# An antibody Fv against a ChsH2 OB-fold domain

The target was the ChsH2 C-terminal OB-fold domain-containing protein from *Desulfotruncus arcticus*, possibly just one domain of it.

Target sequence: MNYLTCLKCEKCGKINMLPAIHCRNCGYGQLNEINFSEGALYSYTKIHVPPDGWNSTTPYIVGVIELEKGSLVSALYSGEKDALTVGNRVNLMLKDERLFFW

Starting Fv: VH: EVQLVESGGGLVQPGGSLRLSCAASGFTFSLYSMHWVRQAPGKGLEWVASISTYSGRTYYADSVKGRFTISADTSKNTAYLQMNSLRAEDTAVYYCARDNPTYLAYWGQGTLVTVSS VL: DIQMTQSPSSLSASVGDRVTITCRASQRVSPNNHLAWYQQKPGKAPKLLIYSASTLQSGVPSRFSGSRSGTDFTLTISSLQPEDFATYYCQQFSDSNRWTFGQGTKVEIK

The two are predicted to dock like this:
Amino acid sequence: MNYLTCLKCEKCGKINMLPAIHCRNCGYGQLNEINFSEGALYSYTKIHVPPDGWNSTTPYIVGVIELEKGSLVSALYSGEKDALTVGNRVNLMLKDERLFFW
Amino acid sequence: EVQLVESGGGLVQPGGSLRLSCAASGFTFSLYSMHWVRQAPGKGLEWVASISTYSGRTYYADSVKGRFTISADTSKNTAYLQMNSLRAEDTAVYYCARDNPTYLAYWGQGTLVTVSS
Amino acid sequence: DIQMTQSPSSLSASVGDRVTITCRASQRVSPNNHLAWYQQKPGKAPKLLIYSASTLQSGVPSRFSGSRSGTDFTLTISSLQPEDFATYYCQQFSDSNRWTFGQGTKVEIK
Repeated sequence: MNYLTCLKCEKCGKINMLPAIHCRNCGYGQLNEINFSEGALYSYTKIHVPPDGWNSTTPYIVGVIELEKGSLVSALYSGEKDALTVGNRVNLMLKDERLFFW
Repeated sequence: EVQLVESGGGLVQPGGSLRLSCAASGFTFSLYSMHWVRQAPGKGLEWVASISTYSGRTYYADSVKGRFTISADTSKNTAYLQMNSLRAEDTAVYYCARDNPTYLAYWGQGTLVTVSS
Repeated sequence: DIQMTQSPSSLSASVGDRVTITCRASQRVSPNNHLAWYQQKPGKAPKLLIYSASTLQSGVPSRFSGSRSGTDFTLTISSLQPEDFATYYCQQFSDSNRWTFGQGTKVEIK
């Protein structure tokens, strides 16, 4: 599966991550599948490798993606260098159990 | 800057074996997947194999399944393609590539494998 | 696997011509636009032009564009330039994590 599958609470609308039986926001027991292939870039952080003499790991970016208002996920950036703008729509993909955005 | 450098190509007889290497730099190797794509002389591109360096999952084209093995060594930032039971139709330039994640933006220069009696 | 059939297999055109290359998937490329276009010149690795069916890669001239209609994907060069002499490939990525290329289209400049 190449999209992010979540569970939307039938009562309050909150997005819950798998696995879930009850809504983590309100406790309601009816959750419906919802799939995401995009979201809005909420924030991001560039992670740098220390320069202290071990094999360097090139800096990488982790982003926080808003799926719906108030529902956030973290993903690894796979896109072009310097192409990030907070607020922009971005693609999402779950590939081999890792969530990417670009 | 992302760089991918293939090596290990050469002339080999049918039924023989060869191991290709792809040395990667300019990105965190253990975060992404690596791929081999080949091109026979005068022909198009053919996907060969993929490895997720972070999950260890591998994928193969039907034409090479059971004969080729893709692997990765994250301590060396290197992907490998072990090619066994080689046939004349395996003759090609072999490229390594890194995905993003549904397309291949980064390619090596290629290494030529010739399978001939 | 999804088969990708490109047409034409080759073409000749003049500088300034509008060129259209089509790639047809053997079945619906399911919910995602996981199709890309590459340009390849002799002796070189392929170069990405377009991803997600229609998104232009950074640094690629705006005369290149991509579109989708059902199982048909189209690469258009709005005004062919001398540097566009090359072979073009479509590529799809499937939900089963498999990669398929079209057979290629060689574009020759008259």

All structures and binding outcomes here were computed, and none was measured. Numbering is sequential along each chain.

The site combined a hydrophobic strand surface (target Y60, L76, M93, F100 and W102) with a charged stretch from target K95 to R98, and target E80 lay in a loop. Each trial mutated the template, meaning the best design so far.

## CDR-H2 and the light-chain loops

Trial 1 combined heavy R57I, heavy Y59H and light N32R, and was predicted to be beneficial. In CDR-H2, heavy I57 gave up arginine's salt bridge to target E97 and lay against D96 and E97. Heavy H59 kept a hydrogen bond to target D96 but lost tyrosine's packing. In CDR-L1, light N32 had only grazed target S37, whereas the longer arginine hydrogen-bonded to the backbone of target N2 and L92. This trial could not apportion the credit, and all three mutations entered the template.

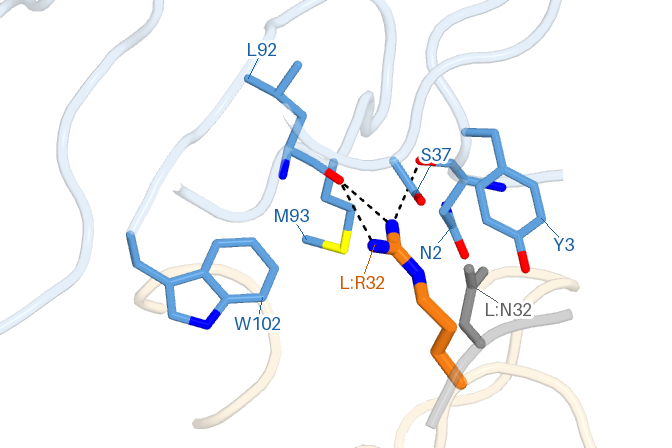
Light N32R near target N2, S37 and L92, with the old side chain gray, the new one orange and target residues blue. In every panel, a dashed line is a polar contact in that particular model; the discussion ignores those that don't recur across predictions.

Trial 2, light W99L in CDR-L3, was also predicted to be beneficial. Tryptophan had brushed target K95, and leucine made no lasting target contact. However, heavy S52 gained a hydrogen bond to target D96, and light N97 gained bonds to target N2 and D96. Removing bulk may have let neighboring residues settle closer. The mutation was kept.

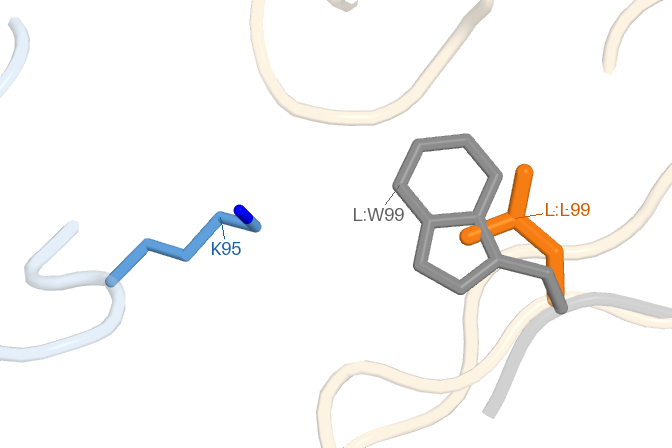
Light W99L beside target K95.

## The heavy chain around target D96 and R98

In trial 3, heavy Y54H was predicted to be deleterious. This CDR-H2 tyrosine had hydrogen-bonded to the target K95 backbone and rested against D96 and R98. Histidine engaged only R98, and the bond from heavy S52 to target D96 disappeared. The template kept tyrosine.

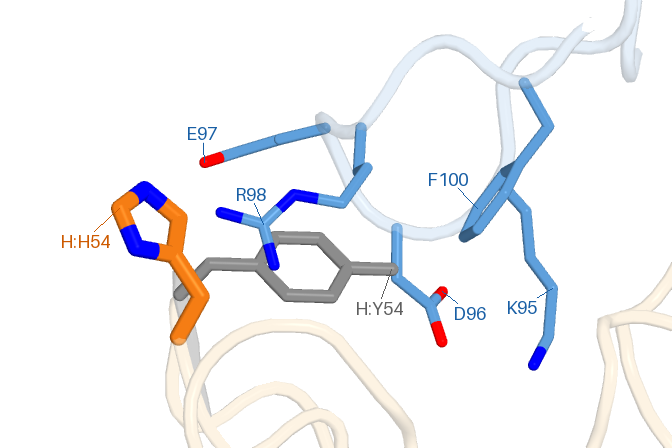
Heavy Y54H with target K95, D96 and R98.

The prediction for heavy Y54W, trial 4, was strongly deleterious. Tryptophan bonded to the backbone of target D96 instead of K95 and added contact with F100. Meanwhile, heavy G26 lost its backbone-to-backbone bond with target T58, and heavy T28 left target Y60. The larger ring may have shifted CDR-H1, and it was not retained.

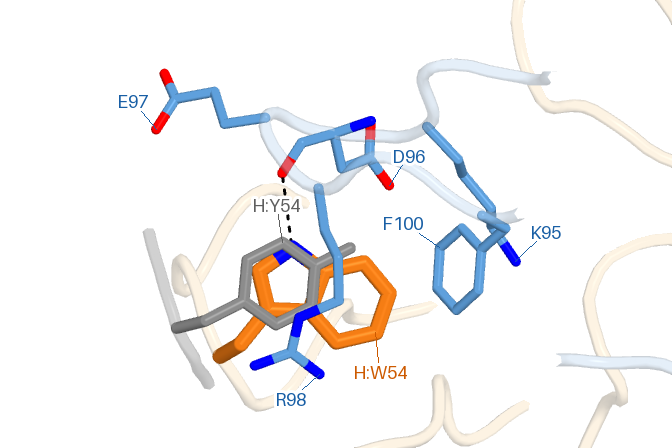
Heavy Y54W with target K95, D96, R98 and F100.

Trial 5 introduced heavy S30R in CDR-H1, with a deleterious prediction. Arginine preserved serine's backbone bond to target R98 and reached target W54, but the backbone pairing of heavy G26 with target T58 was lost. The new contact apparently did not compensate, so serine stayed.

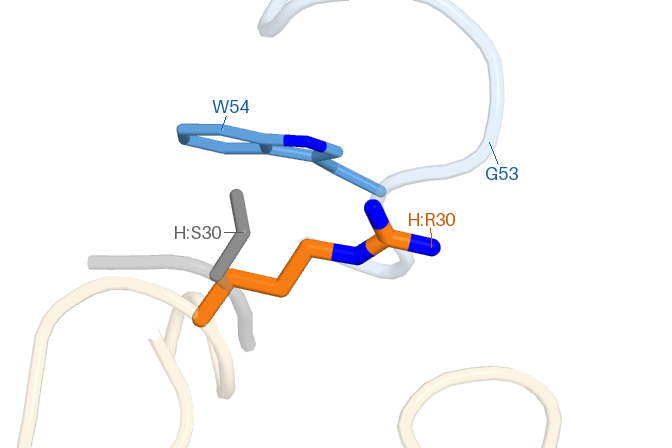
Heavy S30R near target G53 and W54.

Heavy I57R, the reversion in trial 6, was predicted to be strongly deleterious. Arginine touched target D96 and E97 as isoleucine had, and restored the E97 salt bridge. Yet heavy S52 lost its bond to target D96, and CDR-H1 contacts with target T58 and Y60 weakened. An exposed salt bridge competes with water and immobilizes a flexible side chain, which may explain the poor return. Isoleucine stayed, its value in this template now shown separately.

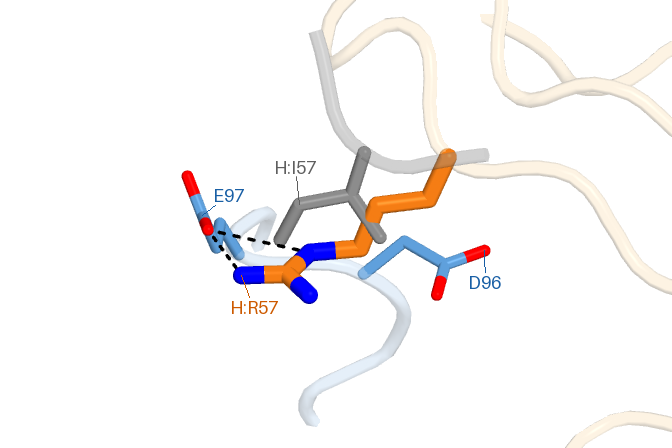
Heavy I57R against target D96 and E97.

Trial 7 made heavy L31I in CDR-H1, which was predicted to be deleterious. Both isomers nestled against target Y60 and L76 and bonded to R98 through their backbone. Isoleucine branches closer to the main chain, however, and may have disturbed the loop, since heavy G26 and T28 again lost contacts. Leucine remained.

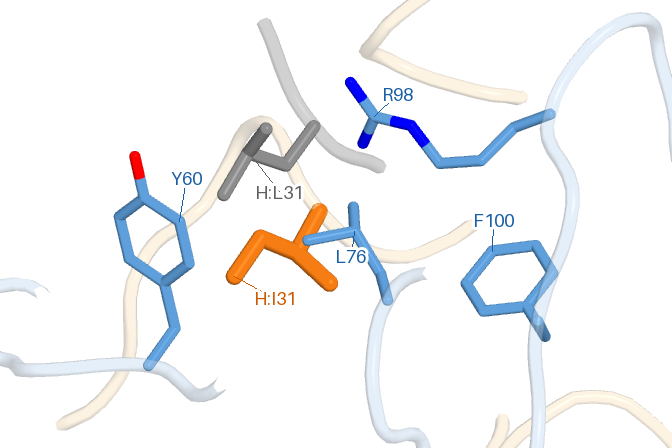
Heavy L31I with target Y60, L76 and R98.

## CDR-H3 and the charged residues

For trial 8, heavy A105K in CDR-H3, the prediction was beneficial. Alanine had made no persistent target contact, while lysine formed a salt bridge with target E80. Unlike the arginine of trial 6, it added a charge pair without costing other contacts, which probably explains the gain. Lysine joined the template.

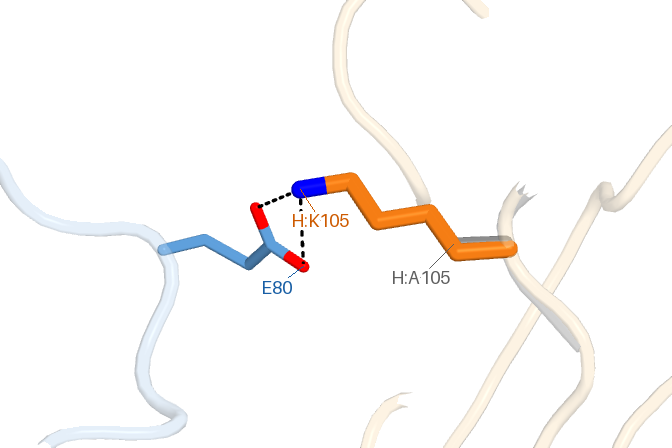
Heavy A105K beside target E80.

Heavy D99Q, in trial 9, was predicted to be strongly deleterious. This CDR-H3 aspartate had formed a salt bridge with target K95. With uncharged glutamine, the Fv could not be placed reliably on the target, so no new contacts could be read. The charge pair may have anchored the complex, and aspartate was retained.

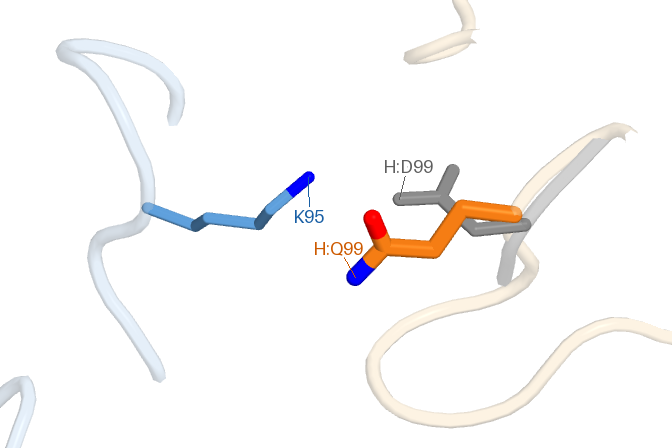
Heavy D99Q laid onto the earlier design's pose, near target K95.

## Contacts with the target strands and E80

Trial 10, heavy Y54S, was predicted to be neutral. Serine gave up tyrosine's packing and its bond to the target K95 backbone, and hydrogen-bonded to R98 instead. Heavy S52 also lost contact with target D96. A ring was therefore dispensable here, although the contacts did not explain why serine fared better than histidine. The template was unchanged.

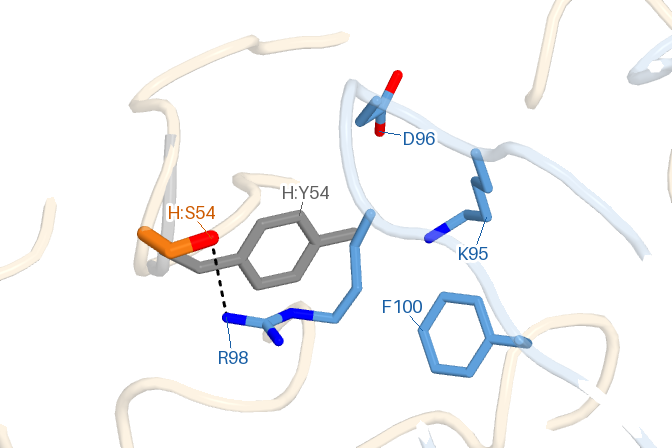
Heavy Y54S with target K95, D96 and R98.

A neutral prediction followed for light Y51F, a framework mutation, in trial 11. Either ring lay against target E80, suggesting that the hydroxyl contributed little. Tyrosine stayed.

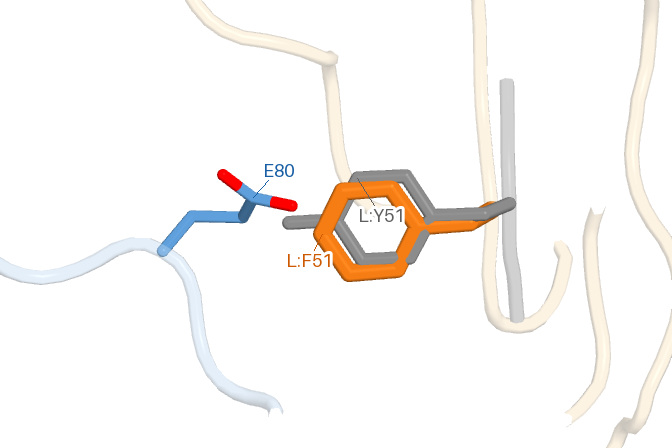
Light Y51F beside target E80.

In trial 12, heavy L31D was predicted to be strongly deleterious. Aspartate still touched target L76 and formed a salt bridge with R98, but lost leucine's contact with Y60. Heavy Y54 also let go of target K95 and D96. Placing a carboxylate against a hydrophobic patch probably cost more than the bridge returned, and the mutation was dropped.

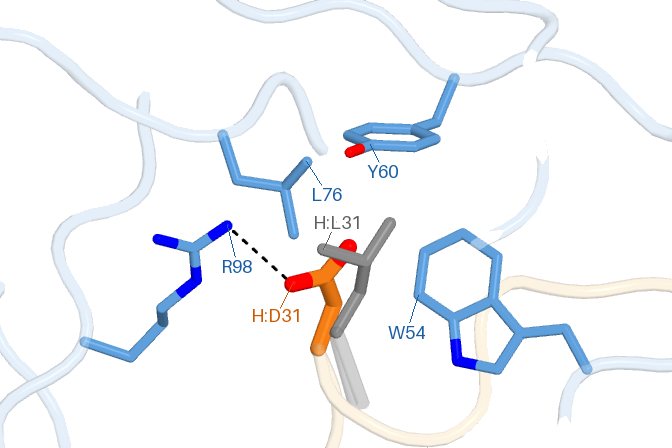
Heavy L31D with target Y60, L76 and R98.

Trial 13 made heavy D99G, and the prediction was strongly deleterious. Glycine removed the side chain that had paired with target K95, and again no dependable binding arrangement emerged. Since a polar replacement and a minimal one fared alike, the missing charge was the likeliest cause. Aspartate remained.

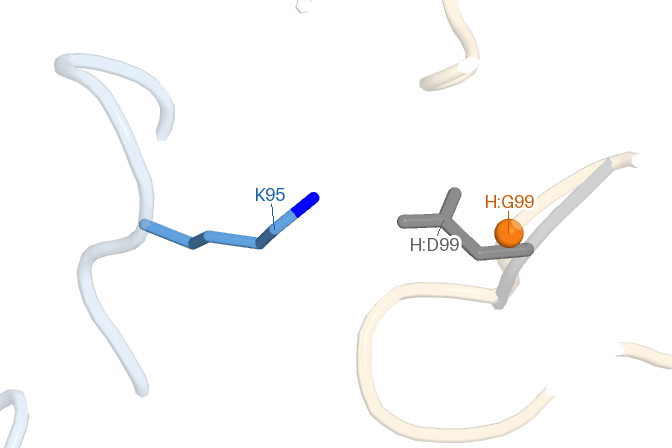
Heavy D99G laid onto the earlier design's pose, near target K95.

Heavy L31F, trial 14, was predicted to be deleterious. Phenylalanine kept leucine's contacts and also leaned on target R98, but heavy T28 left target Y60, and heavy S52 and Y54 lost their bonds to target D96 and K95. The patch seemed to need leucine's shape as well as its hydrophobicity, so leucine was kept.

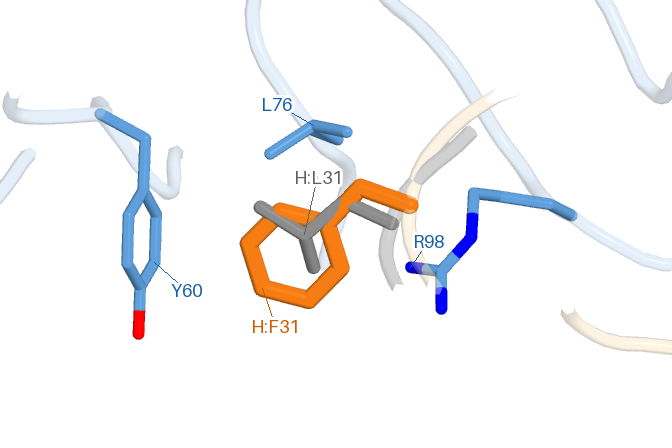
Heavy L31F with target Y60, L76 and R98.

## The light-chain side of the interface

Together, heavy L31I, heavy H59Y and light R32Y were predicted to be strongly deleterious in trial 15. Heavy I31 kept leucine's contacts, and heavy Y59 added packing to the existing bond with target D96. Light Y32 preserved arginine's bond to the target L92 backbone, but merely rested against S37, whose backbone arginine had bonded in this template. Heavy Y103 and K105 lost their links to target E80. L31I alone had been less harmful, so the other mutations probably contributed, in unknown shares. None was carried forward.

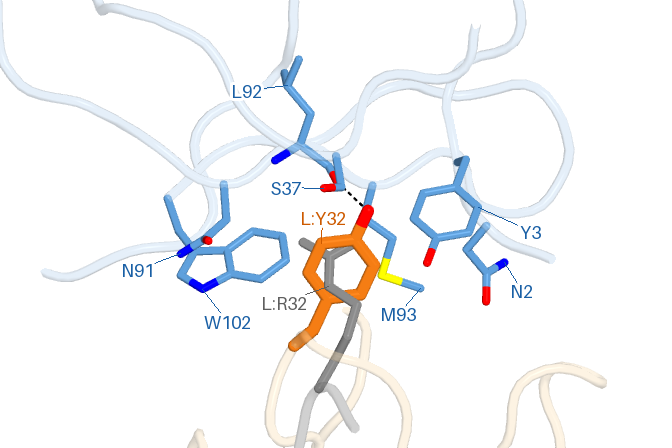
Light R32Y near target S37 and L92.

Trial 16, light F93H in CDR-L3, was predicted to be deleterious. Phenylalanine had sat against target M93 and K95, which the smaller, more polar histidine only skimmed. Heavy S33 lost its bond to target K95, and heavy Y103 and K105 lost their links to target E80. A nonpolar ring likely suited methionine and the lysine's hydrocarbon stem better, and phenylalanine stayed.

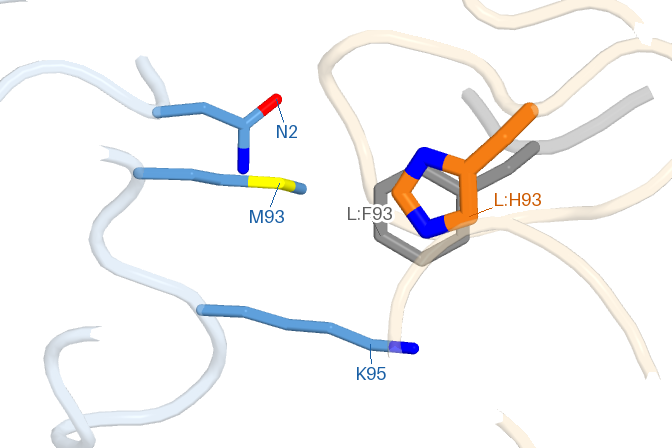
Light F93H with target M93 and K95.

## What the target wanted

The best design came from trial 8 and carried heavy R57I, Y59H and A105K with light N32R and W99L. It was predicted to bind far better than the start, with a confidently modelled interface.

Final Fv: VH: EVQLVESGGGLVQPGGSLRLSCAASGFTFSLYSMHWVRQAPGKGLEWVASISTYSGITHYADSVKGRFTISADTSKNTAYLQMNSLRAEDTAVYYCARDNPTYLKYWGQGTLVTVSS VL: DIQMTQSPSSLSASVGDRVTITCRASQRVSPRNHLAWYQQKPGKAPKLLIYSASTLQSGVPSRFSGSRSGTDFTLTISSLQPEDFATYYCQQFSDSNRLTFGQGTKVEIK

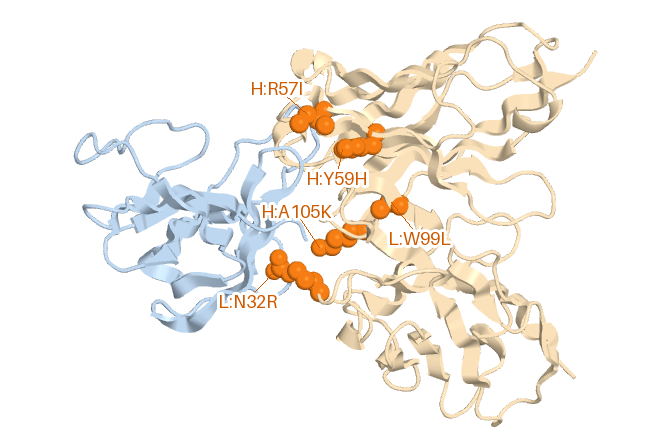
The final complex, with the target pale blue, the binder pale orange and side chains that differ from the start as orange spheres.

The predictions favored aspartate at heavy 99 opposite target K95, and lysine at heavy 105 opposite target E80. They favored fitted hydrophobic side chains elsewhere: leucine at heavy 31 against target Y60 and L76, isoleucine at heavy 57 against D96 and E97, and phenylalanine at light 93 against M93 and K95. Leucine was preferred to tryptophan at light 99, while heavy H59 and light R32 were supported only in combinations.

Heavy 54 accepted tyrosine or serine, and light 51 tyrosine or phenylalanine. The predictions argued against histidine or tryptophan at heavy 54, arginine at heavy 30 or 57, histidine at light 93, and every replacement tried at heavy 31 and 99. New contacts, even salt bridges, generally did not pay when they came at the expense of CDR-H1's hold on target T58 and Y60 or CDR-H2's bonds around target D96.